The starting design was a 124-residue nanobody, modelled against a bacterial protein containing an Ada DNA repair metal-binding domain. It sat with CDR2 against two of the target's helices and CDR3 reaching from the loop between them to the C-terminal end.

Target sequence: MPIRHIAYEDAEIRSKIRTAEICFAGNRKLKIYGKLSCRSGKRMLRQNRVFFASEKQALLCEYRPCGHCMRAEFVKWKNTEIQQM

Starting nanobody: QVQLQESGGGLVQAGGSLRLSCAASGRTVSRYTLGWFRQAPGKEREFVATVLELIDEAVYADFVKGRFTLSRDNAKNMVYLQMNSLKPEDTAVYYCGAARPNSTSYRNPPIAYWGQGTQVTVSS

Predicted structure:
């Protein structure tokens, strides 16, 4: 399960980032993951923010790559995967 | 069209191993990712293993817990499931399913083609 931002103190999250326990962030409502540095991700509400240790973990949770900060991965995803439900 | 043929099922004692194969053929086979699913009597069909094409990595249902390994030979349109440390609860019909790549629903993607299934029975 992804780490929910609201479940931890900010100091705990900063420590997990420093130790590389957290490497990616995501929006749990949109099911989009991206880099910790993503400008769009910084505007996200804390209640929607989750964290991942890896891109694989985000994909295992069925998130897709962010179209801004992970442009190459997003283009591959957009061009190769089914997107209709 | 795509045709899928599973093989390698059988009867095995608990703790034993089996290797399932799925042979895919047809003009459009390259459009699909082949995955493994299973159905025990009285239960719904459930996801076992597939490949996330986005990262070219195998992914598994939680119950697998390292016991199964998916591999594939794209030149031969084959996918395999090496099943080790088998338990009686692994008893099921195992199906090969062909789906368009779908990482945002890889556990339950729309399946375009199913194989006939191969029976795996694990005795205690």

In CDR2, Leu54, Ile55, Glu57 and Val59 covered the target's Lys56, Leu59, Leu60 and their neighbours. In CDR3, Pro101 to Ser103 met the target's Glu81 and Ile82, while Thr104, Tyr106 and Arg107 gathered around its Glu62. Numbering runs sequentially along each chain, not by an antibody scheme. All structures and binding changes here were computed, not measured. Changes are always to the nanobody, and each mutant was built on and compared with the best design so far, the incumbent.

The first mutant was I55F, where isoleucine had packed on the target's Glu55, Lys56 and Leu59. Predicted affinity stood far below that of the incumbent. No reliable pose emerged, perhaps because a rigid ring is too bulky for this helical surface.

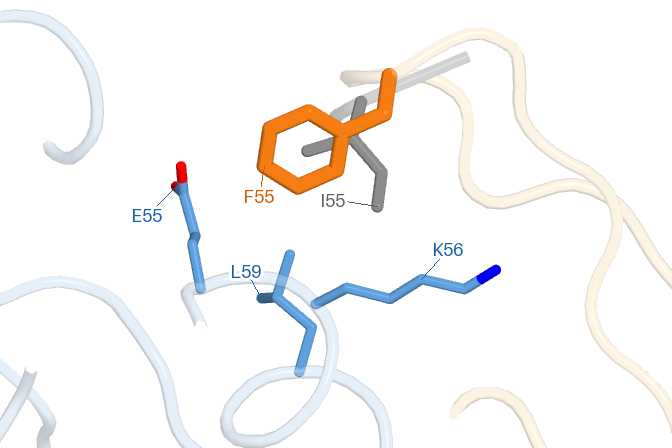
I55F laid onto the earlier pose by the target's Glu55, Lys56 and Leu59, with the old side chain gray, the new one orange and target residues blue. Dashes in these pictures mark polar contacts in a single prediction; the text goes by what most predictions agree on, which may be fewer bonds.

S103D came with Y106F. Ser103 had hydrogen-bonded to the target's Glu81, while Tyr106 packed on and hydrogen-bonded to its Leu60 and Glu62. This mutant was predicted to bind far less tightly, and could not be placed with confidence. Aspartate may repel Glu81, and phenylalanine lacks the hydroxyl that probably reached the Leu60 backbone; either could have mattered.

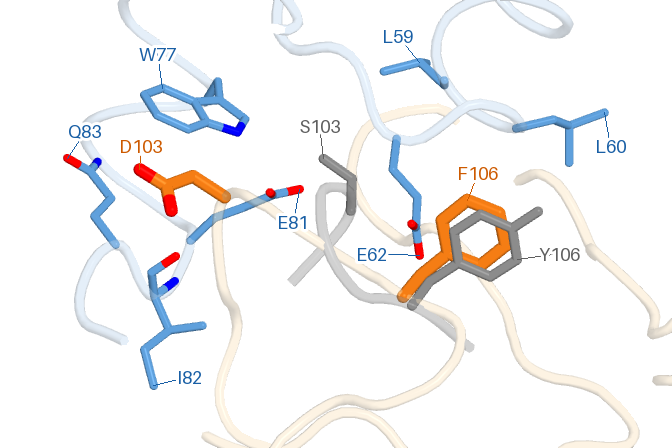
S103D and Y106F laid onto the earlier pose, with the target's Leu60, Glu62 and Glu81.

T104S removed a methyl group from a residue packed on the target's Glu62, Arg64 and Trp77. The change destabilized the modelled complex, and the pose became uncertain. Threonine's branch probably fills space there and helps hold the loop's shape.

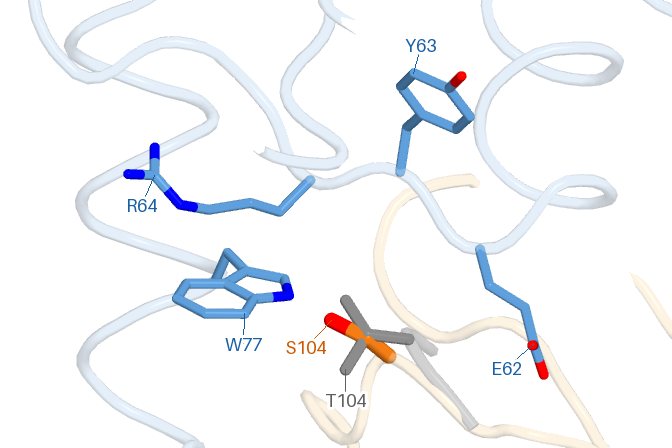
T104S among the target's Glu62, Tyr63, Arg64 and Trp77.

V29A in CDR1 and I111Y in CDR3 replaced residues with no steady hold on the target. As a result, much predicted affinity was lost, and no dependable pose was found. The contacts do not explain this.

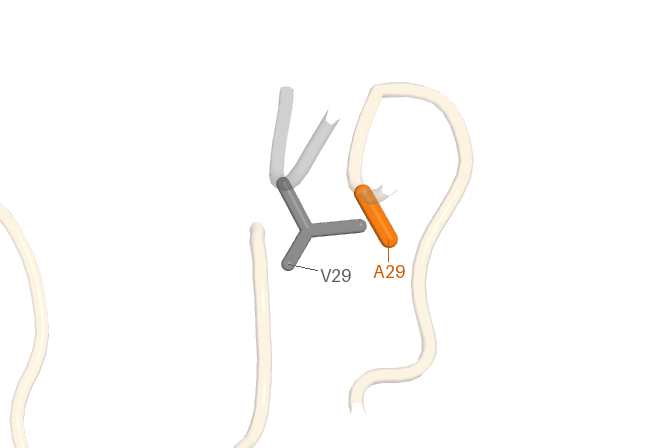
V29A, with no target residue near enough to draw.

E57R and S103Y altered the salt-bridge partner of the target's Lys56 and the serine bonded to its Glu81. Computed affinity fell far below the incumbent's, with no settled placement. Arginine would face a like charge, and tyrosine needs much more room than serine.

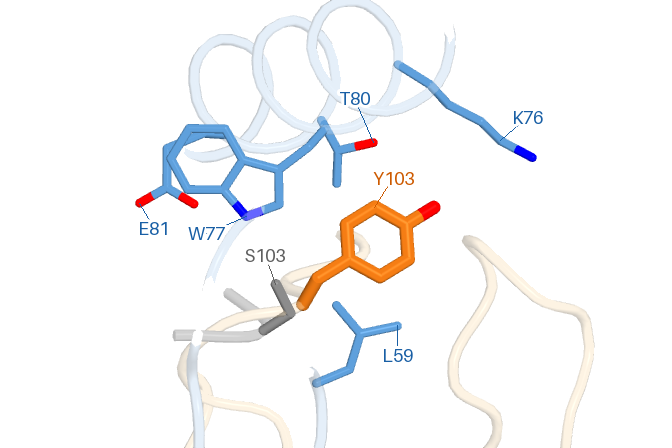
S103Y with the target's Lys76, Trp77, Thr80 and Glu81.

L54F was paired with S103R. Leu54 had nestled among the target's Leu59, Pro65, Lys76 and Trp77, and Ser103 had bonded to its Glu81. The mutant was expected to bind much more weakly, and its position was unresolved. Both side chains grew, so crowding at either site is plausible.

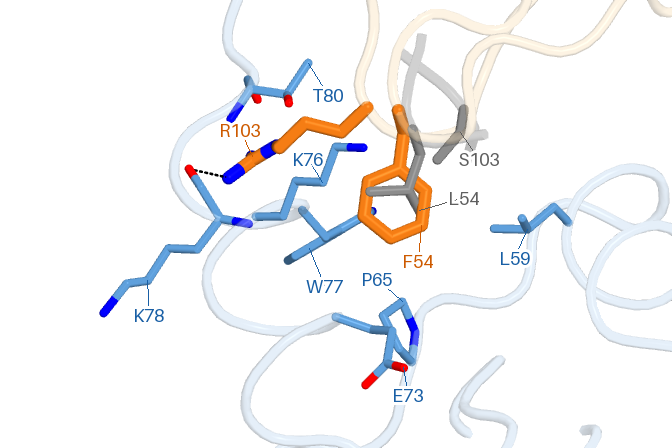
L54F and S103R with the target's Leu59, Pro65, Lys76, Trp77 and Thr80.

R100H and S105N changed residues that only grazed the target, at Ile82 and Glu62 respectively. Together they strongly destabilized the predicted complex and left no trustworthy pose. Such faint contacts offer little explanation.

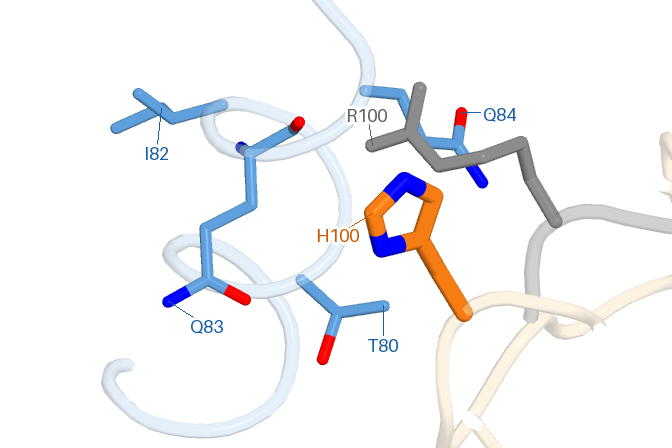
R100H near the target's Thr80, Ile82, Gln83 and Gln84.

P101H came with Y106K. Pro101 had packed on the target's Glu81 and made a main-chain hydrogen bond with its Ile82; Tyr106 lay across its Leu60 and Glu62. Predicted affinity dropped steeply, and the model found no clear fit. Lysine might suit Glu62 in charge but cannot supply a flat ring, and losing proline may have loosened the loop.

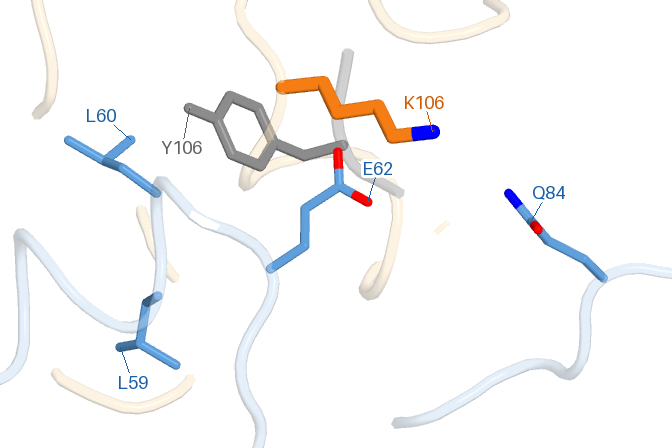
Y106K with the target's Leu59, Leu60, Glu62 and Gln84.

N102F replaced an asparagine that had rested on the target's Ile82. Modelled affinity stood far above the incumbent's, and this mutant took its place. Phe102 packed on the target's Lys76, whose long aliphatic stem offers a ring a nonpolar surface. Thr104 gained a hydrogen bond to the target's Trp77, Arg100 reached its Gln84, and Leu54 traded its Trp77 for Glu73, while Ser103 lost a backbone bond to Glu81. The ring seems to have reseated CDR3 against the C-terminal helix.

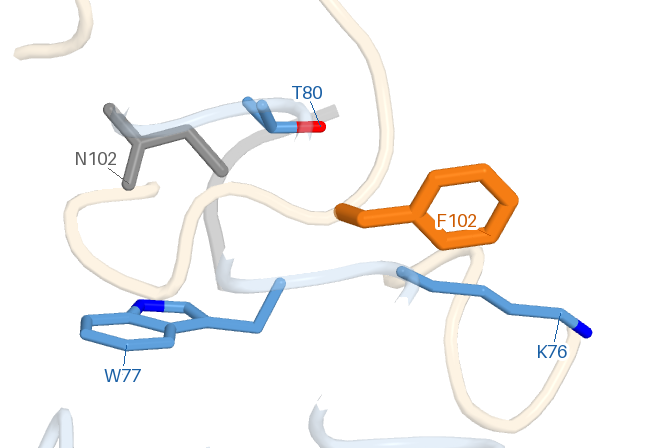
N102F by the target's Lys76, Trp77 and Thr80, with the old binder laid onto the new pose.

R100G and S105R followed, with Arg100 now packed on the target's Gln84 and Ser105 still just brushing its Glu62. The mutant was predicted to bind more tightly and became the incumbent. The Gly100 backbone hydrogen-bonded to Gln84, Arg105 formed a salt bridge with the target's Glu81, and Arg107 gained a backbone bond to Glu62. A more pliable main chain and a complementary charge could each have helped.

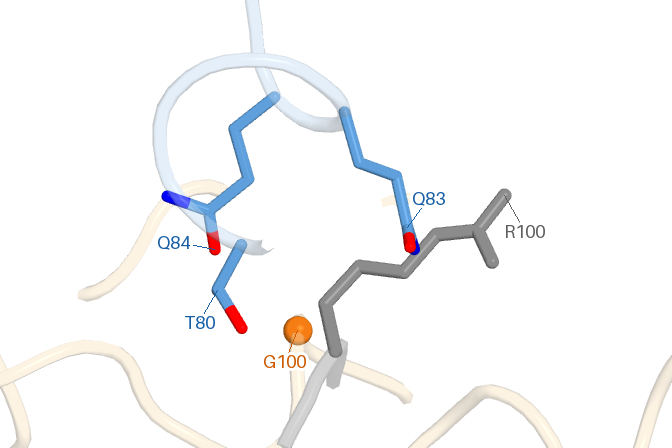
R100G near the target's Thr80, Gln83 and Gln84.

L54I and G100S changed the leucine packed on the target's Leu59, Pro65, Glu73 and Lys76, and the glycine bonded to its Gln84. The computed complex was greatly destabilized. Ile54 kept Leu59 and Glu73 but no longer packed on Pro65 or Lys76, suggesting that its earlier branch point fits poorly. Ser100 merely skimmed the target's Thr80 and Gln84, and a backbone bond to Thr80 passed from Phe102 to Pro101.

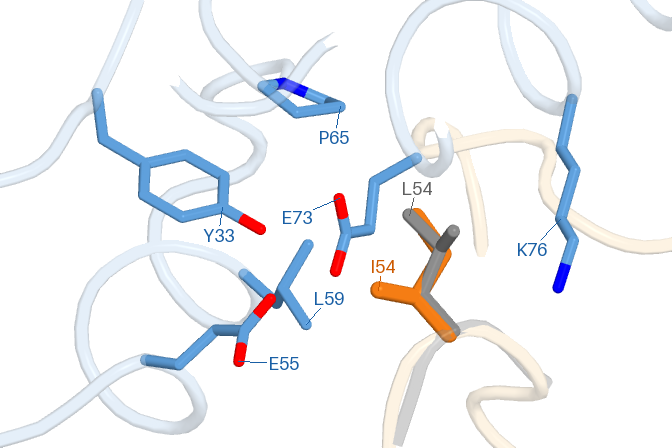
L54I among the target's Leu59, Pro65, Glu73 and Lys76.

A99V and R105N replaced an alanine in slight contact with the target's Gln84 and the arginine paired with its Glu81. A great deal of predicted affinity was lost, along with any convincing pose. Asparagine cannot make that salt bridge, and valine may have crowded the base of CDR3.

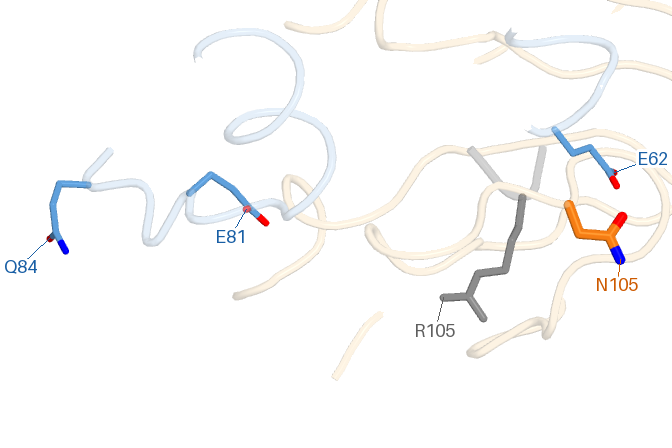
R105N with the target's Glu62, Glu81 and Gln84.

E57W came with F102T. Glu57 had paired with the target's Lys56, while Phe102 packed on its Lys76 and bonded through the backbone to its Thr80. Predicted affinity ended well below the incumbent's, and the placement was unreliable. Giving up either the charge or the ring could account for that.

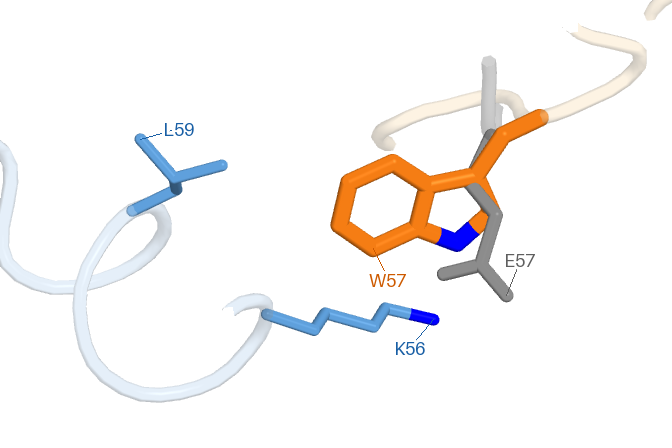
E57W laid onto the earlier pose by the target's Lys56 and Leu59.

F102N and R105K restored the original asparagine in place of the ring on the target's Lys76 and shortened the residue bridging to its Glu81. This mutant was computed to bind far less tightly. The pose shifted: Asn102 moved to the target's Trp77 and Lys78, and Lys105 lay on its Glu62 without the Glu81 bridge. Despite some new contacts, Thr104 lost its hydrogen bond to Trp77 and Tyr106 its bond to the Leu60 backbone. This fits Phe102 setting the loop's position, though the lysine may have contributed.

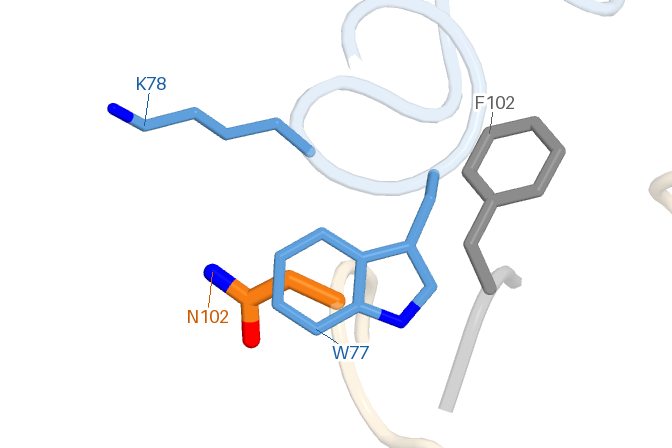
F102N by the target's Trp77 and Lys78, with the old binder laid onto the new pose.

E57D and Y106S shortened the glutamate paired with the target's Lys56 and the tyrosine spanning its Leu60 and Glu62. They severely destabilized the modelled complex, leaving the pose in doubt. Aspartate keeps the charge but may lack the reach, and serine offers a hydroxyl without the ring that positions it.

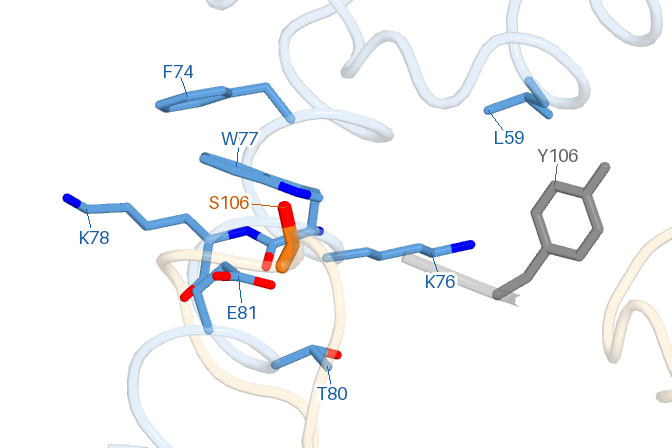
Y106S laid onto the earlier pose, with the target's Leu59, Lys76, Trp77 and Glu81.

I55V was combined with S103R. Ile55 had packed on the target's Glu55, Lys56 and Leu59, whereas Ser103 by now only skirted its Thr80, Glu81 and Gln84. Expected affinity fell sharply. Val55 lost Lys56, while Arg103 gained a salt bridge to Glu81 and a hydrogen bond to Gln84. The lost packing may have outweighed these exposed polar contacts, or arginine may itself have been costly.

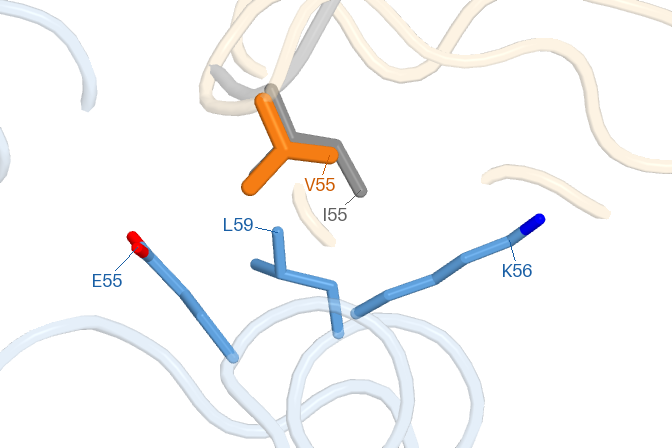
I55V against the target's Glu55, Lys56 and Leu59.

V29A was tried again, now with P101K. Val29 had no steady target contact, and Pro101 lay lightly against the target's Thr80. Predicted affinity stood above the incumbent's, so both changes were kept. Ala29 stayed clear of the target, Lys101 touched Thr80 just as lightly, and Pro110 lost its packing on the target's Gln84, so the contacts do not explain the gain. The result casts suspicion on I111Y in the earlier pairing, although the background differed.

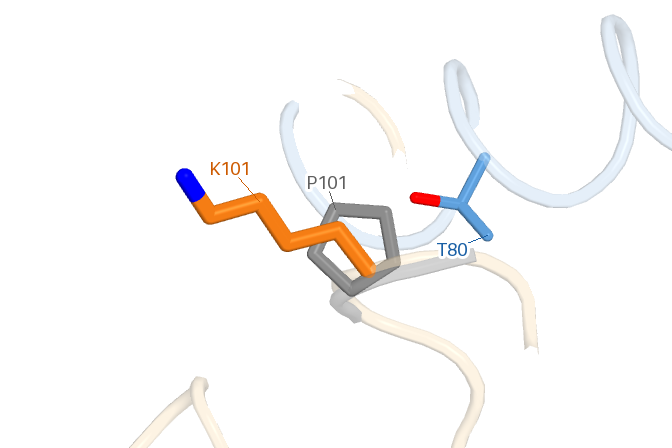
P101K beside the target's Thr80.

That mutant was the best overall, carrying V29A, R100G, P101K, N102F and S105R. It had a confidently modelled interface and was predicted to bind far better than the start.

Final nanobody: QVQLQESGGGLVQAGGSLRLSCAASGRTASRYTLGWFRQAPGKEREFVATVLELIDEAVYADFVKGRFTLSRDNAKNMVYLQMNSLKPEDTAVYYCGAAGKFSTRYRNPPIAYWGQGTQVTVSS

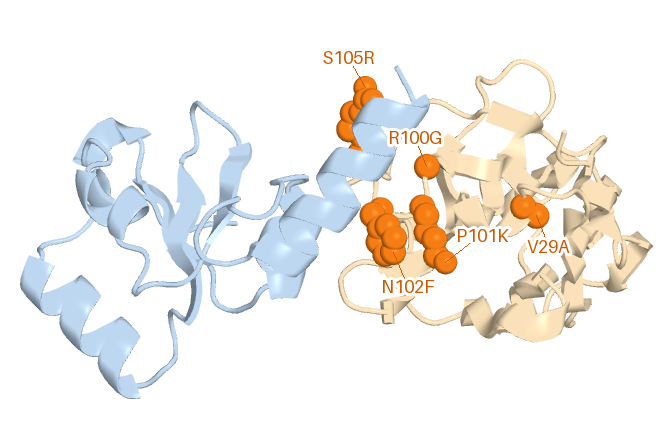
The final complex, with the target pale blue, the binder pale orange and side chains that differ from the start as orange spheres.

For this target, the predictions favored closely fitted aliphatic side chains in CDR2: Leu54 among the target's Leu59, Pro65, Glu73 and Lys76, Ile55 on its Glu55, Lys56 and Leu59, and Val59 on its Leu60. They also favored keeping Glu57 opposite the target's Lys56. In CDR3, the clearest preferences, each tested alone, were for the Phe102 ring on the target's Lys76 and for threonine over serine at 104, against its Tyr63, Arg64 and Trp77. Tyr106 across the target's Leu60 and Glu62 and the Arg107 backbone bond to Glu62 completed the interface. Gly100 and Arg105 were favored as a pair, though neither was among the final model's main contacts.

The predictions argued against a ring at 55 and, less certainly because those changes came in pairs, against reshaping Leu54, shortening Ile55, altering Glu57 or Tyr106, or putting large or acidic side chains at 103. A new salt bridge was no guarantee of better predicted binding when packing was lost elsewhere.